Engineer: How does a small helical binder grip a site built largely of loops, where nonpolar patches sit among charged and polar groups? The target is dual specificity protein phosphatase 15.

Target sequence: MGNGMNKVLPGVFIGNFRDSKDPEQLRANNITHIISIHDTARKLHEDKEYLCIQASDTPGQNLTQFFSQSNDFIHHARIEGGNVLIHCLAGVSRSVTIAVAYVMSVTSLNWRESLKAVRGARSIANPNFGFQKQLHEYECKKLYEERKRLRQKFPRESFFDDEQECRKLLVAYHNSVRPLEPCPSICRRGPQGLTPPSSPRRRRHRSPSPSTSSAPSSSTYTRPP

Starting minibinder: SQYAGFTRREALEVISDLPLIIQQQLEKAGDRRLIRMIKRARRLFRRFARTGSRRVHREFYRIMEEIYRRARRKNVIDAARMILQIFAPLQ

The predicted pose of the binder on its target:
């Protein structure tokens, strides 16, 4: 339902509040760490490590103050072999902003490229205007020093090839904003599940699947409780 | 289960930005018919949020179904699907 949480990088997922409560998704994706970002964020699962951030989805909410702490939490989890879910209520704005800041901090991508990469994994990702300004400001004022800080704090061999993963995500983003290829027989689709048209093209230009799990095609479903 | 397991307040909050996202993407694509449809859907959504009208809810949903069927870009399709899955009117 709602296609569930999406993998952005190895060990890094974005989702909504329902995804954070879904034991099947948590188990299937081996989620060990959760960043919860919303007005009433609190620890829900005693067996998981939490970073709880009380934040509203308004342009005036300062998220940059949480970037260094979030970056450390995410990177520490990844090097321990854990998997992090970053979630808010909708998984569109607050959690996306935190994820984009992390991508910027561990790669060479600027804020626009990093947001596009995240959109490649989660097509509905759309930080509010104030958060986009904050990501731009982060790029201009703090990003260089944060990249250095992370590289000094964590072993060099602990950094993944996230640059290459982001290149795959950028391809997925590009495909997500292009018109889908026409099917010889146009199919109408129900909202409960999206499948490829029943007249498959032989050289499969299928609906693009981002490098991770962002494919909405995975969306059969439990209805939410 | 109504609202896909969200409370009504949560569902309204979750959905509130999705129609705008759809509009922005449709404007980039230049699909004038779908742009008119999403603009109307946004007005109906705001009216539903104020009034709770079942008729307004069903008309909003019907328009979103049509956008979902006609959209050709993955990000519009995914956003519309999320709205439809969370915000189905009671039968």
């Amino acid at each position: 339902m709602g296609n569930g949480m999406n993998k952005v990088l190895p060990g890094v997922f974005i989702g909504n509040f329902r995804d954070s409560k879904d034991p099947e998704q948590l188990r299937a994706n081996n989620i060990t760490h959760i960043i919860s970002i919303h007005d009433t964020a609190r620890k829900l699962h005693e067996d998981k490590e939490y970073l709880c951030i009380q934040a509203s989805d308004t342009p005036g909410q300062n998220l940059t103050q949480f970037f260094s702490q979030s970056n450390d939490f995410i990177h520490h989890a990844r090097i321990e072999g854990g998997n992090v879910l970053i979630h808010c209520l909708a998984g569109v704005s607050r959690s996306v902003t935190i994820a984009v800041a992390y991508v910027m901090s561990v790669t060479s991508l600027n804020w626009r490229e990093s947001l596009k990469a995240v959109r490649g994994a989660r097509s509905i990702a759309n930080p509010n205007f104030g958060f986009q300004k904050q990501l731009h400001e982060y790029e201009c004022k703090k990003l260089y020093e944060e990249r250095k800080r992370l590289r000094q704090k964590f072993p060099r061999e602990s950094f993944f090839d996230d640059e290459q993963e982001c290149r795959k995500l950028l391809v997925a983003y590009h495909n997500s904003v292009r018109p889908l290829e026409p099917c010889p027989s146009i199919c109408r689709r129900g909202p409960q599940g999206l499948t490829p048209p029943s007249s498959p093209r032989r050289r499969r230009h299928r609906s693009p699947s981002p490098s991770t799990s962002s494919a909405p095609s995975s969306s059969t479903y439990t209805r939410p409780p | 289960s109504q609202y896909a397991g969200f409370t009504r307040r949560e569902a309204l909050e979750v959905i509130s930005d999705l129609p705008l996202i759809i509009q922005q993407q449709l404007e980039k694509a230049g699909d004038r018919r779908l742009i008119r449809m999403i603009k109307r859907a946004r007005r109906l959504f705001r009216r539903f949020a104020r009034t709770g009208s079942r008729r307004v809810h069903r008309e909003f949903y019907r328009i979103m179904e049509e956008i979902y069927r006609r959209a050709r870009r993955k990000n519009v399709i995914d956003a519309a699907r999320m709205i439809l899955q969370i915000f189905a009117p009671l039968q």

Analyst: The structures and binding outcomes here are all predictions, with no measured affinities behind them. Each round edits the template, the best binder so far.

Engineer: What does V14W/A71S/D78K do?

Analyst: Val14 rests against target Leu89 and Ala90, Ala71 grazes target Arg189, and Asp78 hydrogen-bonds to target Ser123. Predicted binding is sharply reduced, and no reliable pose emerges. Crowding at 14 or charge reversal at 78 could be responsible.

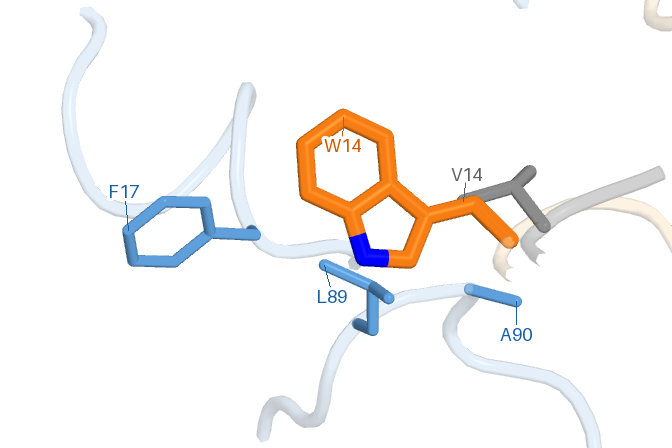
V14W overlaid on the earlier pose near target Phe17, Leu89 and Ala90, with the old side chain gray, the new orange and target residues blue. The close-ups each come from a single predicted structure, whose polar contacts are dashed; the discussion ignores those that don't recur across predictions.

Engineer: And D78E alone?

Analyst: This changes the same partner of target Ser123. Computed binding goes down, leaving the pose uncertain. The charge is conserved, so the extra methylene may misplace the carboxylate.

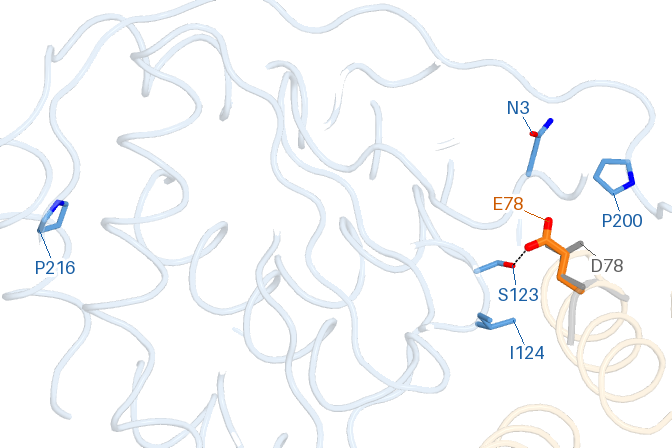
D78E with target Asn3, Ser123 and Ile124.

Engineer: What about K74H?

Analyst: Lys74 lies against target Ser176, and their backbones share a hydrogen bond. The edit is predicted to impair binding severely. Histidine's ring may fit poorly here, but there is no dependable pose to check.

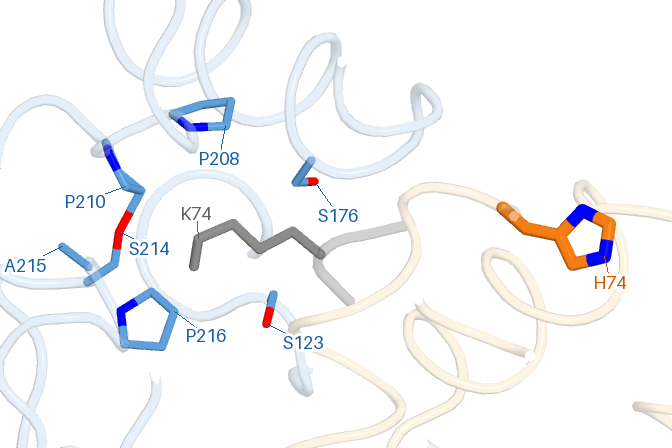
K74H overlaid on the earlier pose near target Ser123 and Ser176.

Engineer: How does L20R fare?

Analyst: Leu20, in helix 1, has no stable target contact. The edit is predicted to improve binding and enters the template. Arg20 only brushes target Asn126, but the binder shifts, bringing Phe6 against target Phe17 and Tyr68 against target Arg188. The benefit may be indirect.

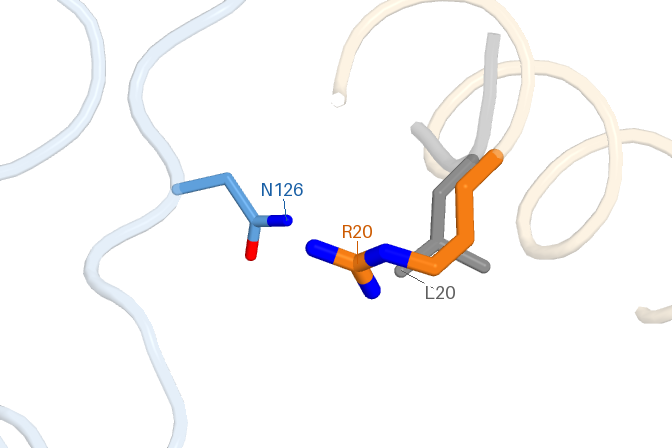
L20R with target Asn126.

Engineer: What follows from R73Y/N75S/Q85E?

Analyst: Loop residue Arg73 contacts target Val177 and Pro179. In helix 4, Asn75 touches target Ser123, and Gln85 target Pro191. Computed binding goes up, and all three carry forward. Tyr73 lies along target Val177, Arg178 and Pro179, Ser75 keeps its predecessor's partner, and Glu85 forms a salt bridge with target Arg18. Ring packing and charge pairing could both contribute.

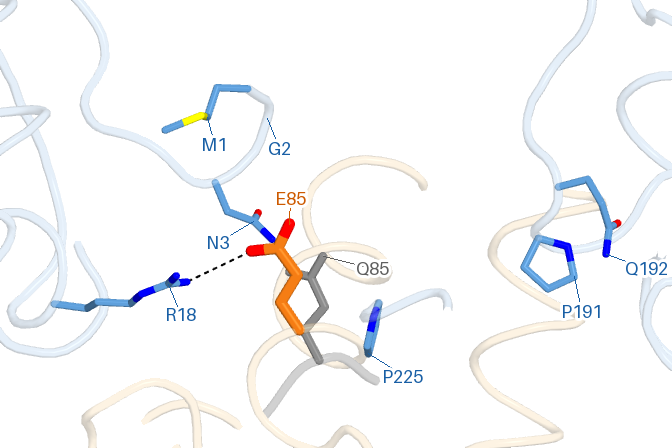
Q85E with target Met1, Gly2, Arg18 and Pro191.

Engineer: And R72H/A79L/L84Y?

Analyst: Loop residue Arg72 contacts target Pro179 and Pro182 and hydrogen-bonds to the target Leu180 backbone. Ala79 grazes target Ile124, and Leu84 has no regular partner. The set is predicted to diminish binding greatly. Leu79 meets target Ile124 and Tyr84 reaches target Leu194 and Thr195, but His72 keeps only the bond between backbones, and binder Gln24 loses its bond to target Asn126. The losses apparently outweigh the added packing.

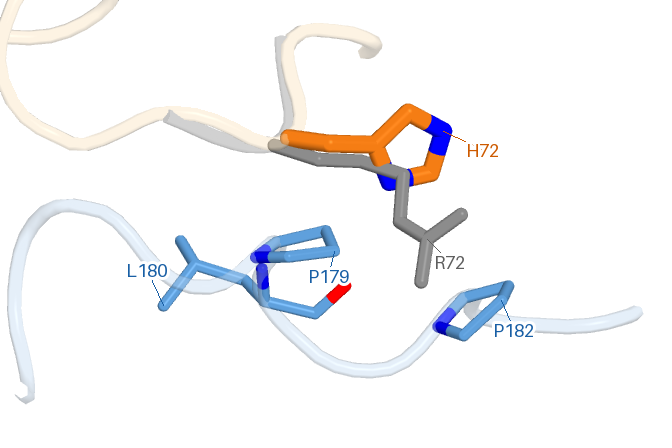
R72H with target Pro179, Leu180 and Pro182.

Engineer: What happens with F6Y/D17Q/K74R?

Analyst: Phe6 touches target Arg18, Asp17 sits near the like-charged target Asp57, and Lys74 contacts target Ser123 and Ser176. Predicted binding is improved, making this the template. Tyr6 contacts target Phe17 and Arg18 and hydrogen-bonds to the target Leu89 backbone. Gln17 bonds to target Asp57, while Arg74 meets target Ser123 and Tyr221. Relieved repulsion and the added hydroxyl are plausible causes, though neither is isolated.

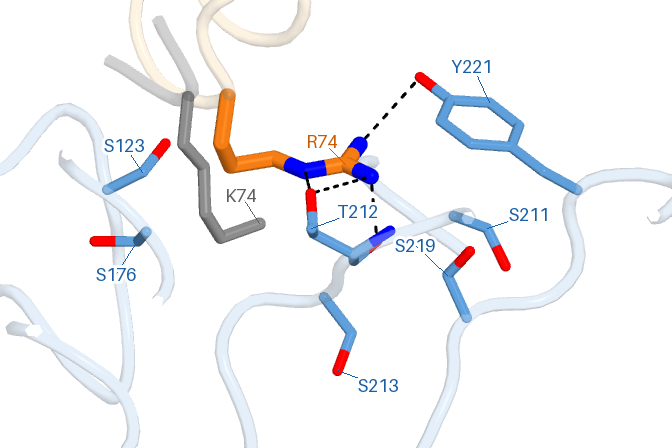
K74R with target Ser123, Ser176 and Tyr221.

Engineer: How about E13Y/I21V/K28A?

Analyst: Glu13 pairs with target Arg94 but lies near target Asp39. Ile21 touches target Val92, Ile124 and Asn126, and Lys28 makes no lasting contact. Predicted binding is essentially unchanged, so the template stays. Tyr13 hydrogen-bonds to target Asp57 and Arg94, perhaps compensating for the salt bridge, while the shorter Val21 lets go of target Val92.

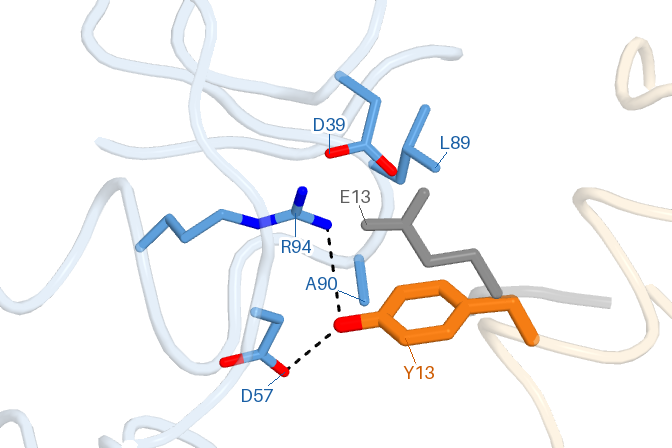
E13Y with target Asp39, Asp57, Leu89 and Arg94.

Engineer: And K28A by itself?

Analyst: Lys28, in helix 1, lacks a consistent target partner. Computed binding holds about level, and the edit is not kept. Alanine finds no partner either, suggesting this side chain matters little.

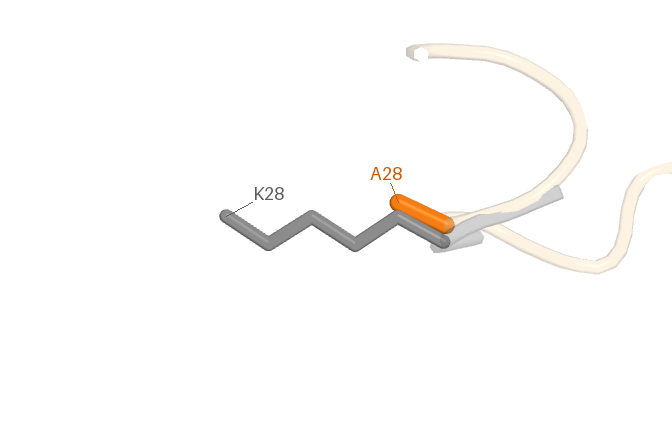
K28A, with no target residue near enough to draw.

Engineer: What does Q24N/Y61W/M82E give?

Analyst: Gln24 hydrogen-bonds to target Asn126, Tyr61 has no stable contact, and Met82 skims target Asn16, Ala90, Arg122 and Ile124. Predicted binding is about the same, and the template stands. Glu82 bonds to target Asn3 and Asn16 and pairs with target Arg18, but Asn24 loses its partner and Trp61 finds none. Gain and loss may cancel.

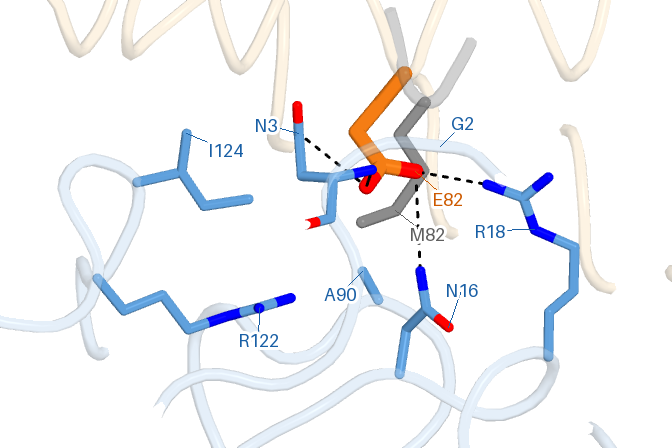
M82E with target Asn3, Asn16 and Arg18.

Engineer: What about V14L/A71S/L84E?

Analyst: Of these, only Val14 consistently touches the target, at Leu89 and Ala90. Computed binding goes down steeply. Leu14 retains only target Ala90, while Ser71 and Glu84 make no lasting contact. Both rounds that enlarge Val14 fare badly, suggesting a tight space, but both also include A71S, so the cause is unsettled.

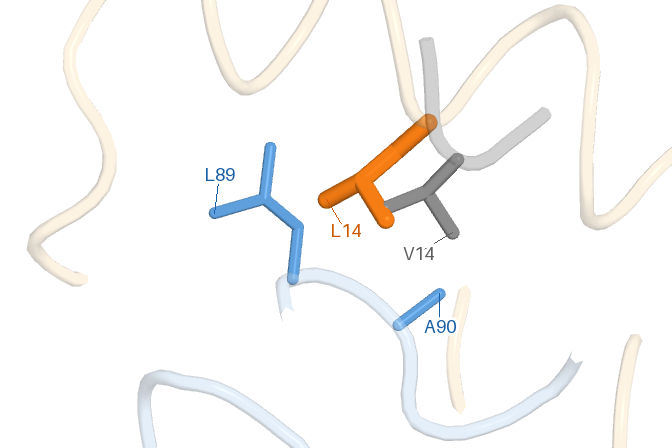
V14L with target Leu89 and Ala90.

Engineer: And R70D/R81L/L84I?

Analyst: Arg70 brushes target His205, Arg81 brushes target Gly2 and Asn3, and Leu84 has no regular partner. These edits are predicted to impair binding greatly, with no trustworthy pose. Such faint contacts do not explain the drop.

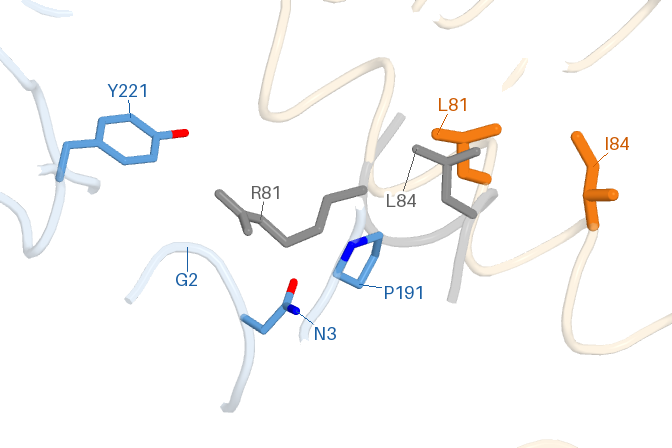
R81L/L84I overlaid on the earlier pose near target Gly2, Asn3, Pro191 and Tyr221.

Engineer: How does R69W/R74P/L84K fare?

Analyst: Arg74 contacts target Ser123 and Tyr221, while Arg69 and Leu84 lack stable partners. Predicted binding is roughly unchanged, and nothing carries forward. Pro74 makes a backbone hydrogen bond with target Ser123, and Trp69 meets target Cys183, Ile186, Pro197 and Arg223. Lys84 remains unengaged. A positive charge at 74 seems dispensable in this combination.

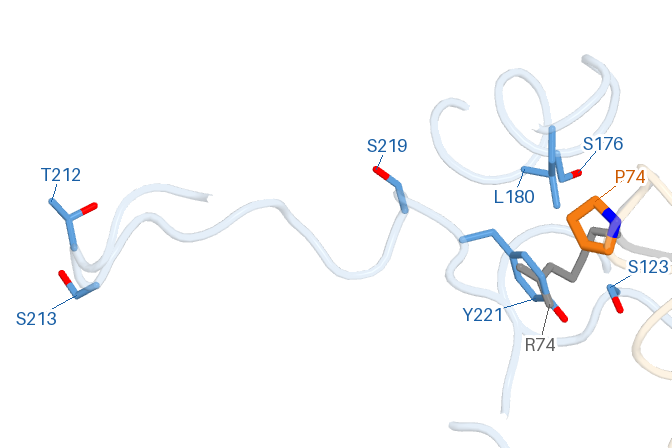
R74P with target Ser123, Ser176, Leu180 and Tyr221.

Engineer: What happens with A4L/R81K/E85D?

Analyst: Ala4 touches target Arg18, which also pairs with binder Glu85, and Arg81 grazes target Gly2 and Asn3. Computed binding hardly moves, so the template remains. Leu4 keeps its contact and Lys81 settles against target Asn3, but the shorter Asp85 loses the salt bridge. Either that bridge adds little or the other edits compensate.

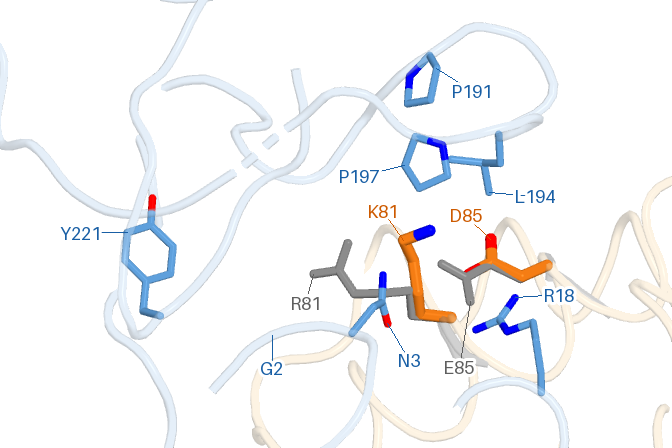
R81K/E85D with target Gly2, Asn3 and Arg18.

Engineer: And I21V/K28A/M82E?

Analyst: Ile21 contacts target Val92, Ile124 and Asn126, Lys28 is unengaged, and Met82 lightly touches the surface around target Asn16. The combination is predicted to boost binding and becomes the template. Glu82 hydrogen-bonds to target Asn3 and Asn16, and Val21 releases target Val92. As the binder shifts, Gln17 trades its hydrogen bond for packing against target Asp57 and Val92, and Arg20 bonds to the target Asn126 backbone. Each edit has appeared in a neutral round. Glu82's bonds may pay off here because Gln24 is retained, but no variant isolates that.

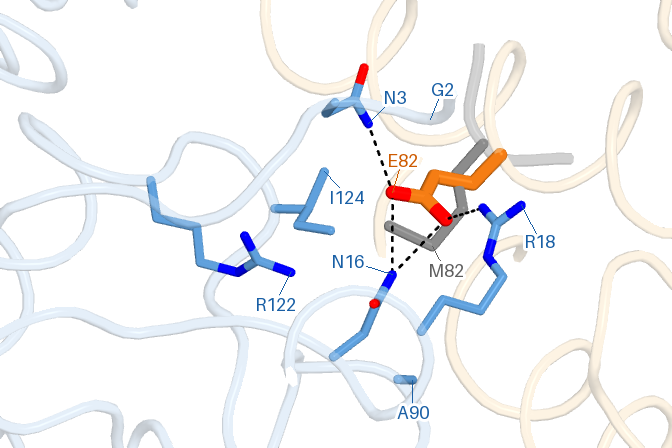
M82E with target Asn3, Asn16, Arg18 and Ile124.

Engineer: Which design is best overall?

Analyst: This one, whose predicted binding is greatly improved over the start, with a confidently modelled interface. It carries F6Y/D17Q/L20R/I21V/K28A/R73Y/K74R/N75S/M82E/Q85E.

Final sequence: SQYAGYTRREALEVISQLPRVIQQQLEAAGDRRLIRMIKRARRLFRRFARTGSRRVHREFYRIMEEIYRRARYRSVIDAAREILEIFAPLQ

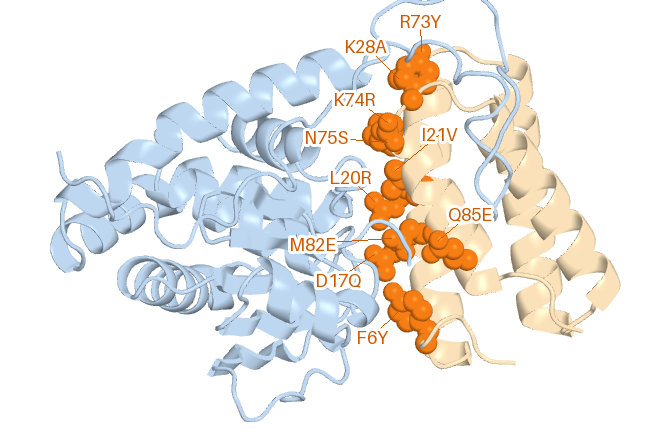
The final complex, with the target pale blue, the binder pale orange and side chains that differ from the start as orange spheres.

Engineer: So what does this target want from a binder?

Analyst: Around helix 1, the predictions favor tyrosine at 6 against target Phe17 and Arg18, compact valine at 14 against target Leu89 and Ala90, and a neutral amide at 17 beside target Asp57. Arg20 and Gln24 supply long polar side chains for target Asn126.

In the loop before helix 4, they favor Arg72 and an aromatic residue at 73 along the target stretch from Val177 to Pro182. Helix 4 does best with carboxylates: Asp78 for target Ser123, Glu82 for target Asn3 and Asn16, and Glu85 for target Arg18.

Single edits argue against histidine at 74 and glutamate at 78. Grouped edits warn, less conclusively, against enlarging Val14, replacing Arg72, or removing Arg70 and Arg81 together.